The target is DNA-directed RNA polymerase subunit epsilon from Halalkalibacterium halodurans.

Target sequence: MIYKIFYQKDFDQVPVRENTDSLYVEAESEADVRKKLSEKNYNLEFITPISGEFLAYEQQKEHFTVEKL

Starting antibody Fv, numbered sequentially along each chain: VH: EVQLLESGGGLVQPGGSLRLSCAASGFTFAFFPMSWVRQAPGKGLEWVSSIYQSGSETYYADSVKGRFTISRDNSKNTLYLQMNSLRAEDTAVYYCARMPPLDRNPKYSEGVWGQGTTVTVSS VL: QAVLTQPASLSASPGASASLTCTLRSGISVGSYVIYWYQQKPGSPPQYLLRYAYDSFKQQGSGVPSRFSGSKDASANAGILLISGLQSEDEADYYCMIIQNNRMVFGGGTKLTVL

The two are predicted to dock like this:
Amino acid sequence: MIYKIFYQKDFDQVPVRENTDSLYVEAESEADVRKKLSEKNYNLEFITPISGEFLAYEQQKEHFTVEKL
Amino acid sequence: EVQLLESGGGLVQPGGSLRLSCAASGFTFAFFPMSWVRQAPGKGLEWVSSIYQSGSETYYADSVKGRFTISRDNSKNTLYLQMNSLRAEDTAVYYCARMPPLDRNPKYSEGVWGQGTTVTVSS
Amino acid sequence: QAVLTQPASLSASPGASASLTCTLRSGISVGSYVIYWYQQKPGSPPQYLLRYAYDSFKQQGSGVPSRFSGSKDASANAGILLISGLQSEDEADYYCMIIQNNRMVFGGGTKLTVL
């Protein structure tokens, strides 16, 4: 299942668009996402599975890449 | 239950050393950045040091840089603070705390503090 | 100049409300930070109360009564902890905190007295 993760690289400040990055990970669960990302030192904001039309929309984006972790 | 338990405090002379430990239980320790926060008698809270999840990124208050070293052992669920060249102004209760992430999931965003361990630096 | 400024003390009557302020120094904006609040009673460690960034990003600590709430006053450049329906058990020290440059930055704390 593909997950979209919203995160920051620092532990500063409020979660607004200019501070927040996203990435995509294939994982079995939210806990599995957290395990796969634990060595990245990210400040995770939100983790959500994406599928169907939402996934298709996200796949059209220029920077769409599923991380190999 | 989520718990943090500090140990290793005590009485030490100026110039001495102590190593504090913080045992974590009830949560996946490796998922969380950690901090040491101290409180001198009758004073407010003062941040001392933080360490990110992997242990590779560390940050220190100016007052302790070069004297204190934060570290973690994720296999033992333990946070450490090596304190060298101790001074009278280092006298405080030292708390272990999870550094609060921006996580919207309350399971992972709840603030957690230990009970503290007392360090007294006196001649 | 301190990054976060809190009044040293505040008194209020049982049943009234207390508004505890946490003012950021000039040059930084309260709108850019999540404001964290902690309660500390004598002889005890601090306890997490709540955090507030904006209405769609806020969190009450586990077991913290709903009479505790956070907000911001942008014109005063301040975070606000509101305690309504004050009870004697609310008498404590209250600290605000922000994370700035990967550091936890605490205010000096406010001693709340309930008389």
């Amino acid at each position: 299942m593909i997950y979209k993760i919203f995160y920051q690289k620092d532990f500063d400040q409020v979660p607004v668009r200019e501070n927040t990055d996203s990435l995509y990970v294939e994982a079995e669960s939210e806990a599995d996402v957290r395990k796969k990302l634990s060595e990245k030192n990210y400040n995770l904001e939100f983790i959500t599975p994406i599928s169907g039309e939402f996934l298709a929309y996200e796949q059209q984006k220029e920077h769409f890449t599923v991380e190999k972790l | 239950e989520v718990q943090l338990l500090e140990s290793g405090g005590g009485l030490v002379q100026p110039g001495g050393s102590l190593r504090l430990s913080c045992a974590a239980s009830g949560f996946t320790f490796a998922f969380f950045p950690m901090s040491w926060v101290r409180q001198a008698p009758g004073k407010g809270l003062e941040w001392v040091s933080s360490i990110y999840q992997s242990g590779s990124e560390t940050y220190y208050a100016d007052s302790v840089k070069g004297r204190f070293t934060i570290s973690r052992d994720n296999s033992k669920n333990t946070l450490y603070l090596q304190m060298n060249s101790l001074r009278a102004e280092d006298t405080a209760v030292y708390y272990c705390a999870r550094m609060p992430p921006l996580d919207r999931n309350p399971k992972y965003s709840e603030g957690v503090w230990g009970q503290g361990t007392t360090v007294t630096v006196s001649s | 100049q301190a990054v976060l400024t809190q009044p040293a003390s505040l008194s209020a009557s049982p049943g009234a409300s207390a508004s505890l302020t946490c003012t950021l120094r000039s040059g930084i904006s309260v709108g850019s930070y999540v404001i964290y609040w902690y309660q500390q009673k004598p002889g005890s460690p601090p306890q997490y109360l709540l955090r507030y960034a904006y209405d769609s990003f806020k969190q009450q600590g586990s077991g913290v009564p709903s009479r505790f709430s956070g907000s911001k006053d942008a014109s005063a450049n301040a975070g606000i902890l509101l305690i309504s329906g004050l009870q004697s058990e609310d008498e404590a020290d209250y600290y605000c905190m922000i994370i700035q440059n990967n550091r936890m930055v605490f205010g000096g704390g406010t001693k709340l007295t309930v008389l």

All structures and binding outcomes described here come from computation, not from experiment.

## Candidate 1: heavy position 102

Heavy L102Y, in CDR-H3, leaves predicted binding essentially unchanged. The leucine rests against target Q8, P15, N43 and E45. Tyrosine also reaches target F11, Q13 and V14 and hydrogen bonds to the backbones of F11 and Q13, but it gives up E45, and light Y54 stops packing against target P15. The gains and losses may cancel, and the starting sequence remains the working design.

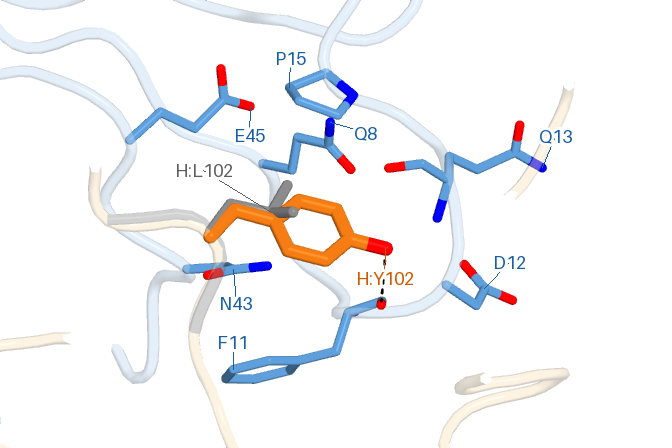
Heavy L102Y near target Q8, F11, Q13, P15, N43 and E45, with the old side chain in gray, the new one in orange and target residues in blue. Throughout, dashed lines are the polar contacts of just the one model drawn; the discussion ignores those that don't recur across predictions.

## Candidate 2: heavy position 33

With heavy P33V in CDR-H1, predicted affinity holds steady. Valine meets target F11 as proline does, suggesting that either small nonpolar side chain suits the aromatic ring. Elsewhere, heavy Q53 gains contact with target S38 while heavy M99 loses target F11. Proline is retained.

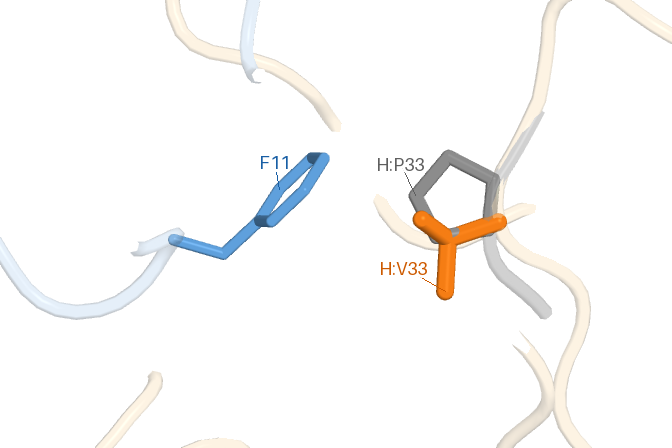
Heavy P33V beside target F11.

## Candidate 3: heavy position 108 and light position 101

The pair heavy Y108N/light N101D is predicted to diminish binding. In CDR-H3, asparagine only grazes target R34, against which the tyrosine lay, and heavy R104 and N105 lose their respective contacts with target F46 and E30. In CDR-L3, aspartate preserves a backbone hydrogen bond to target D12 but brings two negative charges together. Lost packing and repulsion could both contribute, and neither edit is kept.

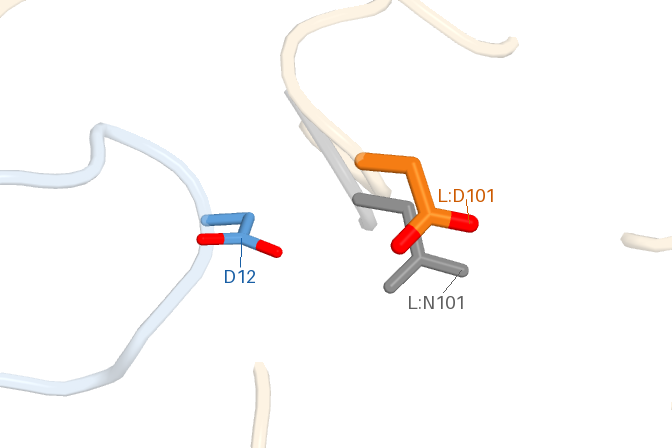
Light N101D beside target D12.

## Candidate 4: light position 32

Predicted affinity falls sharply with light S32V. This CDR-L1 serine makes only marginal contact with target Q13 and V14, yet with valine the antibody can no longer be placed reliably on the target. A branched side chain might crowd or reshape the loop, but the contacts do not establish a cause. Serine stays.

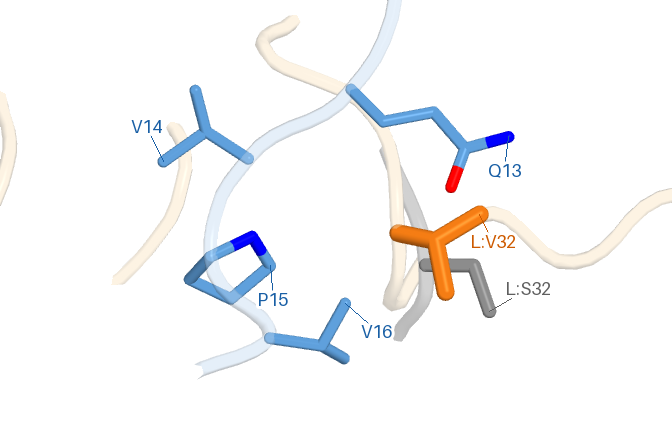
Light S32V alongside target Q13, V14, P15 and V16.

## Candidate 5: heavy position 29

Heavy F29L, in CDR-H1, is predicted to boost binding. Neither residue makes lasting contact with the target, and the changes elsewhere are losses of packing: heavy M99 with target F11, heavy L102 with target E45, and light Y54 with target P15. These do not explain the gain, which might arise indirectly from the way CDR-H1 sits. The edit enters the working design.

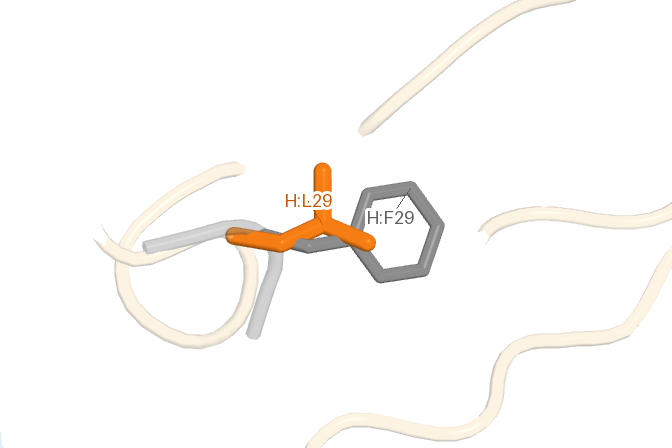
Heavy F29L, with no target residue near enough to be drawn.

## Candidate 6: heavy position 52

With heavy Y52L in CDR-H2, predicted affinity rises. Tyrosine lies against both target F11 and N41, whereas leucine here retains only N41. Meanwhile, heavy L102 recovers target E45 and light Y33 settles against target D12. A less bulky hydrophobic side chain may let the other loops fit more closely. Leucine is carried forward.

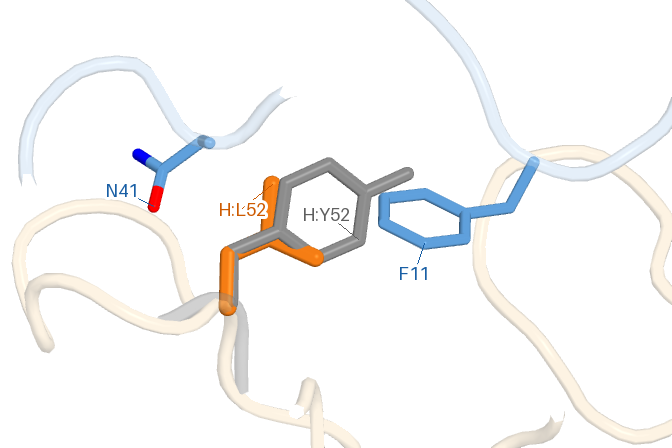
Heavy Y52L with target F11 and N41.

## Candidate 7: heavy position 54

Heavy S54H greatly reduces predicted binding. Histidine keeps the contact with target E39 and the backbone hydrogen bond to target N41, but the side-chain hydrogen bonds to N41 from heavy S54 and S56 both disappear. Heavy D103 also comes close to the similarly charged target E30. The small hydroxyl appears to support a CDR-H2 network that an imidazole ring cannot reproduce, and the working design keeps serine.

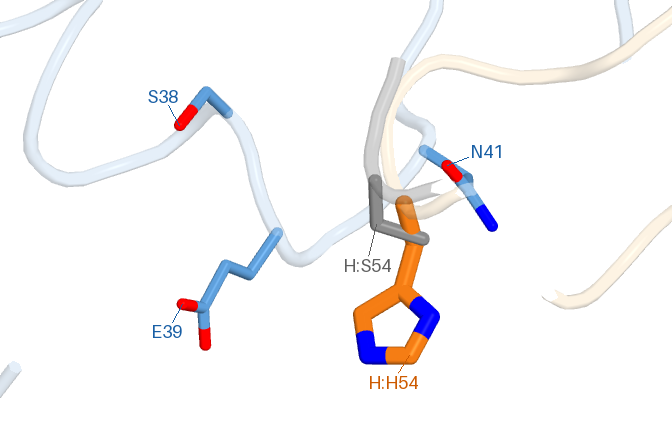
Heavy S54H near target S38, E39 and N41.

## Candidate 8: heavy position 108

On introducing heavy Y108D, predicted affinity falls steeply. Aspartate replaces the tyrosine's packing against target R34 with a salt bridge, but both it and heavy D103 now lie near the acidic target E30. Clustered negative charge and the missing ring probably outweigh the salt bridge and the new backbone hydrogen bonds from light S32 and N102 to target V14 and D12, respectively. The edit is dropped.

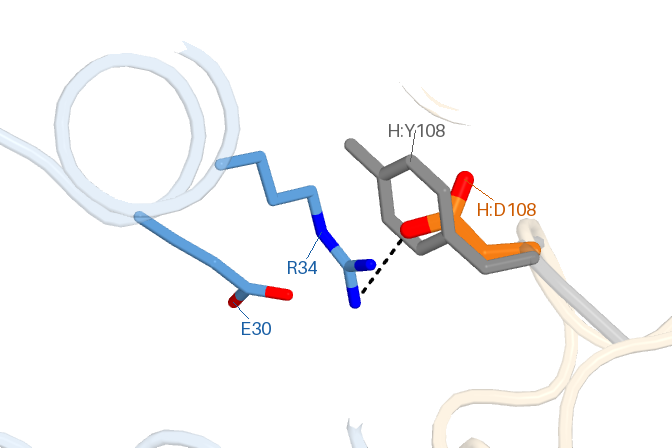
Heavy Y108D with target E30 and R34.

## Candidate 9: heavy position 100

Predicted binding is about the same after heavy P100F. The CDR-H3 proline only brushes target F11, and phenylalanine finds no consistent partner despite its size. Light S32 and N102 gain backbone hydrogen bonds to the target, perhaps offsetting the packing lost between heavy L102 and target E45 and between light Y33 and target D12. Proline remains.

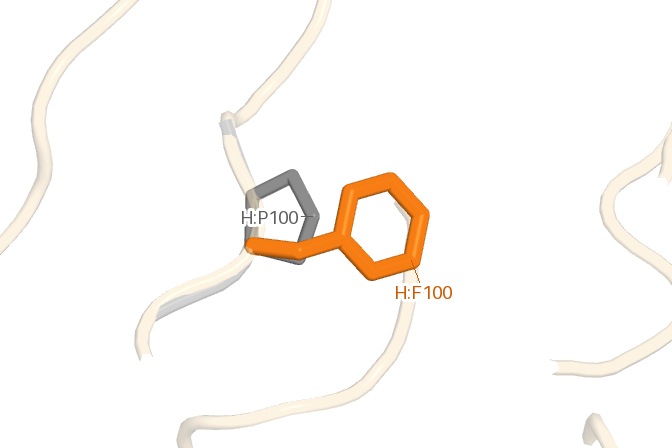
Heavy P100F, with no target residue within drawing range.

## Candidate 10: heavy position 57 and light position 33

Together, heavy E57S/light Y33K are predicted to boost binding slightly. Heavy position 57 stays at the fringe of target N41. In CDR-L1, lysine exchanges the tyrosine's packing against target D12 for a hydrogen bond to its backbone, while light S32 and N102 gain backbone hydrogen bonds to target V14 and D12, respectively. Positive charge plausibly suits this acidic loop, although the contributions of the edits cannot be separated. Both join the working design.

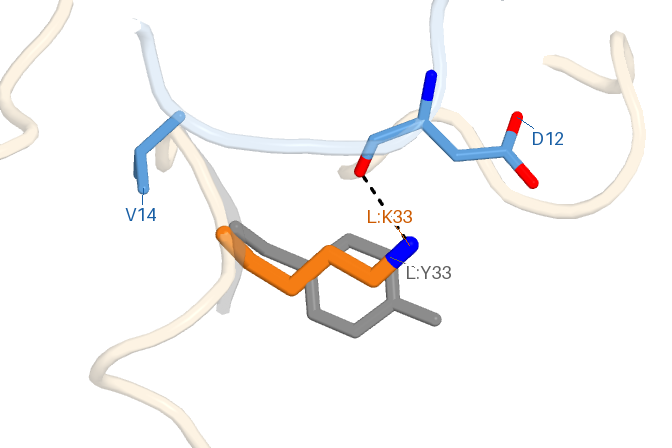
Light Y33K near target D12 and V14.

## Candidate 11: heavy positions 102 and 108

Heavy L102S/Y108W makes no appreciable difference to predicted affinity. Serine trades much of the leucine's packing for hydrogen bonds to target Q8 and N43, and tryptophan covers target R34 as tyrosine does. Nearby heavy-chain residues gain packing against target A31, S38 and E45 but lose contacts with F46 and E30. The exchange seems roughly even, and the pair is not adopted.

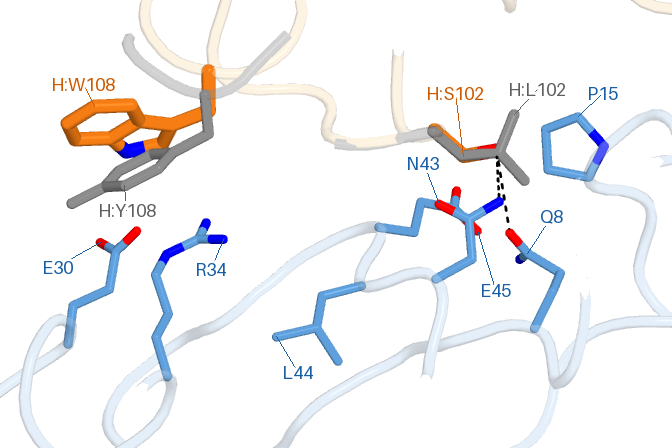
Heavy L102S/Y108W among target Q8, P15, E30, R34, N43 and E45.

## Candidate 12: heavy positions 52 and 102

With heavy L52Y/L102F, predicted binding is strongly reduced. The restored tyrosine touches target F11 and N41, as leucine does in the current working design. Phenylalanine gains target F11 and Q13 at the expense of E45, while heavy N105 loses its hydrogen bond to target E30 and light Y54 leaves target V16. Reversing the earlier gain at heavy position 52 probably contributes, and two rings near target F11 may crowd each other. Both leucines are kept.

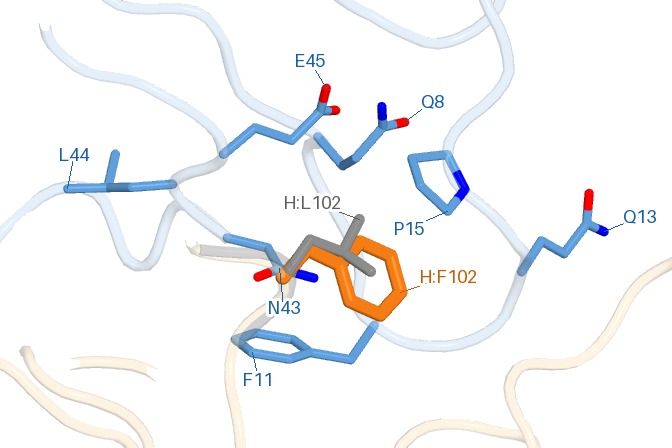
Heavy L102F among target Q8, F11, Q13, P15, N43 and E45.

## Candidate 13: position 102 of each chain

Predicted affinity falls with heavy L102M/light N102V. Methionine shifts from target Q8 and E45 toward Q13 and V14, and light A53 and Y54 lose their packing against target V14 and V16. Valine retains the backbone hydrogen bond to target D12 but offers that acidic residue a nonpolar neighbour. Either edit could be responsible, and a new salt bridge between heavy R104 and target E45 apparently fails to compensate. The pair is set aside.

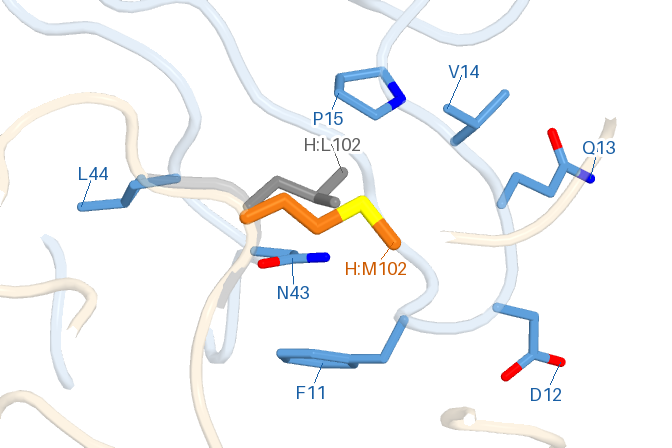
Heavy L102M near target Q13, V14, P15 and N43.

## Candidate 14: light positions 99 and 102

Light I99Y/N102K, both in CDR-L3, slightly improves predicted binding. Tyrosine takes over the contact with target F11, and lysine maintains the backbone hydrogen bond to target D12, although heavy L102 loses target P15. No new contact accounts for the gain. Aromatic packing against target F11 and added positive charge near target D10 and D12 are both possible reasons. The working design takes on both edits.

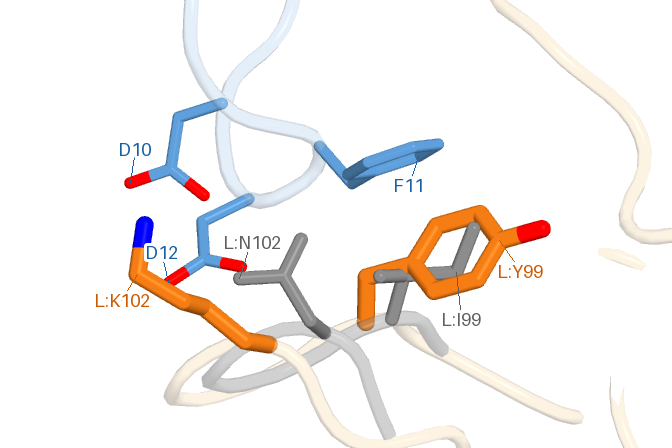
Light I99Y/N102K with target D10, F11 and D12.

## Candidate 15: heavy position 108

Heavy Y108A is predicted to diminish binding severely. Alanine scarcely reaches target R34, and packing elsewhere is redistributed, with gains at target F11, A31 and S38 and losses at V14, V16 and E45. Because alanine adds no charge, the result suggests that losing the ring is costly in itself. That reading fits the declines with aspartate and, in a pair, asparagine, as well as the neutral pair containing tryptophan. Tyrosine is retained.

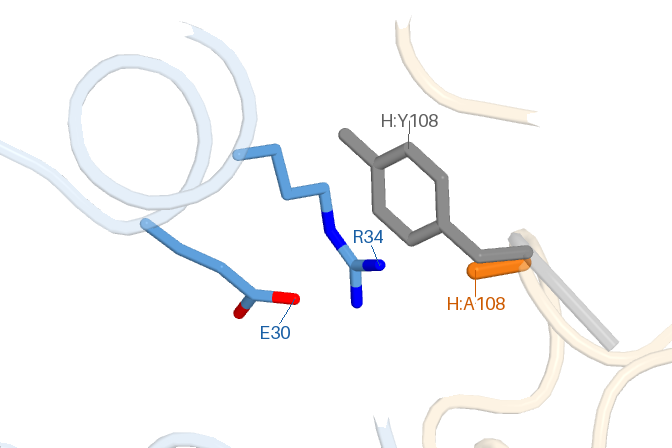
Heavy Y108A beside target E30 and R34.

## Candidate 16: heavy positions 53 and 104

After heavy Q53L/R104I, predicted affinity falls by a wide margin. In the working design, heavy Q53 hydrogen bonds to target N41 and the backbone of Y42, while heavy R104 pairs with the backbone of target E45 and rests against F46. The edited antibody has no dependable modelled placement. Leucine lacks the glutamine's hydrogen-bonding amide, and branched isoleucine may disturb the backbone pairing, but either explanation is tentative. Neither edit is carried forward.

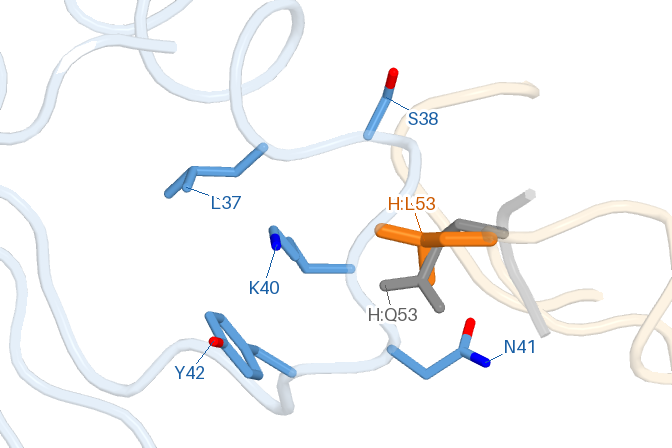
Heavy Q53L near target L37, S38, K40, N41 and Y42.

## Candidate 17: heavy position 52 and light position 99

Predicted binding is reduced by heavy L52S/light Y99I. Serine still touches target N41, and the restored isoleucine meets target F11 and D12. However, heavy P33 loses target F11, and heavy L102 moves toward target F11 and P15, giving up E45 and its backbone hydrogen bond to N43. The smaller side chains may together leave CDR-H3 less well supported. The working design stays as it is.

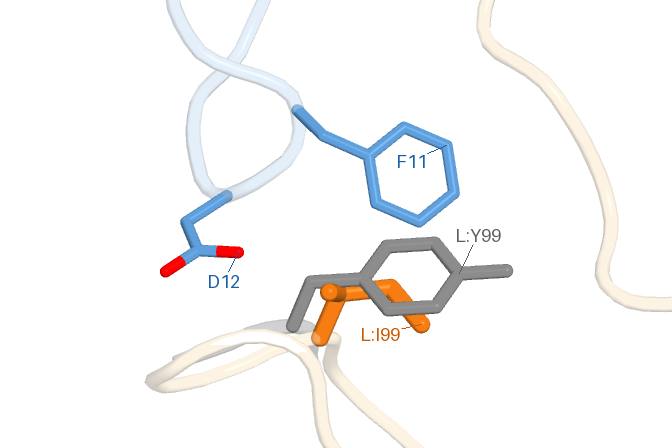
Light Y99I beside target F11 and D12.

## Candidate 18: heavy positions 103 and 104

Heavy D103N/R104N is predicted to diminish binding markedly. The original residues pair backbone to backbone with target L44 and E45, while the aspartate forms a salt bridge to target R34 and the arginine lies against target F46. With two asparagines, the modelled binding position becomes uncertain. The original side chains may be needed to hold CDR-H3 against the strand, though their separate roles are unresolved. Both edits are discarded.

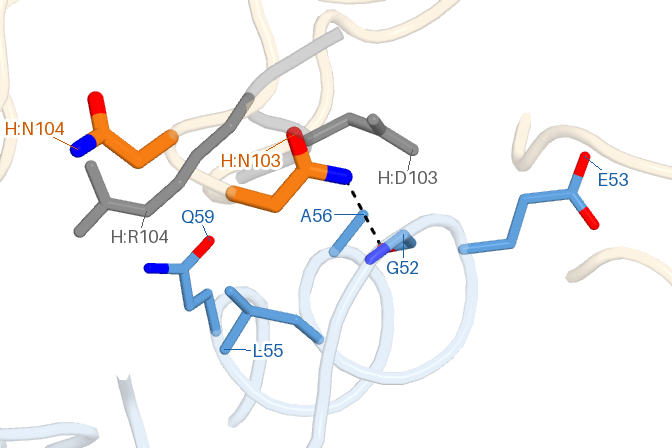
Heavy D103N/R104N, with the old binder laid onto the new pose, near target G52, E53, L55, A56 and Q59.

## The final design and the target's preferences

The best design overall is candidate 14, which carries heavy F29L/Y52L/E57S and light Y33K/I99Y/N102K. Its predicted binding is greatly improved over the start, and its interface is modelled with confidence.

Final sequence: VH: EVQLLESGGGLVQPGGSLRLSCAASGFTLAFFPMSWVRQAPGKGLEWVSSILQSGSSTYYADSVKGRFTISRDNSKNTLYLQMNSLRAEDTAVYYCARMPPLDRNPKYSEGVWGQGTTVTVSS VL: QAVLTQPASLSASPGASASLTCTLRSGISVGSKVIYWYQQKPGSPPQYLLRYAYDSFKQQGSGVPSRFSGSKDASANAGILLISGLQSEDEADYYCMIYQNKRMVFGGGTKLTVL

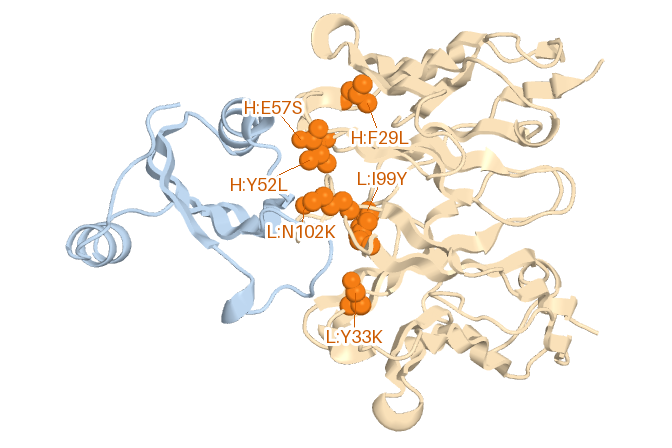
The whole final complex, with the target in pale blue, the binder in pale orange and the side chains that differ from the start as orange spheres.

The predictions favor a CDR-H3 whose heavy residues 102 to 104 hydrogen bond through their backbone to the target strand at N43 to E45. Heavy D103 supplies an acid for target R34, heavy R104 a long side chain for target F46, and heavy N105 a hydrogen bond to target E30. Heavy position 108 appears to need an aromatic ring against target R34, so small or acidic residues are best avoided there. Heavy position 102 tolerates tyrosine, and serine within a pair, but no candidate that replaces its leucine improves predicted binding, even when it reaches more of the target.

Around target N41, the predictions favor retaining the polar network of heavy Q53, S54 and S56, with a small hydroxyl at position 54 and leucine at position 52. In CDR-H1, heavy F31 covers target R34 and K35, and a small nonpolar residue at heavy position 33 meets target F11. Leucine is preferred to phenylalanine at heavy position 29, although it lies outside the contact surface.

The light chain holds the target loop from F11 to V16. Here the predictions favor keeping light V34, A53, Y54 and F57 against the nonpolar target V14, P15 and V16, and they modestly favor the combinations that place light Y99 against target F11 and lysines at light positions 33 and 102 near target D12. They argue against valine in place of light S32 and, more tentatively, against added negative charge near target D12 or E30.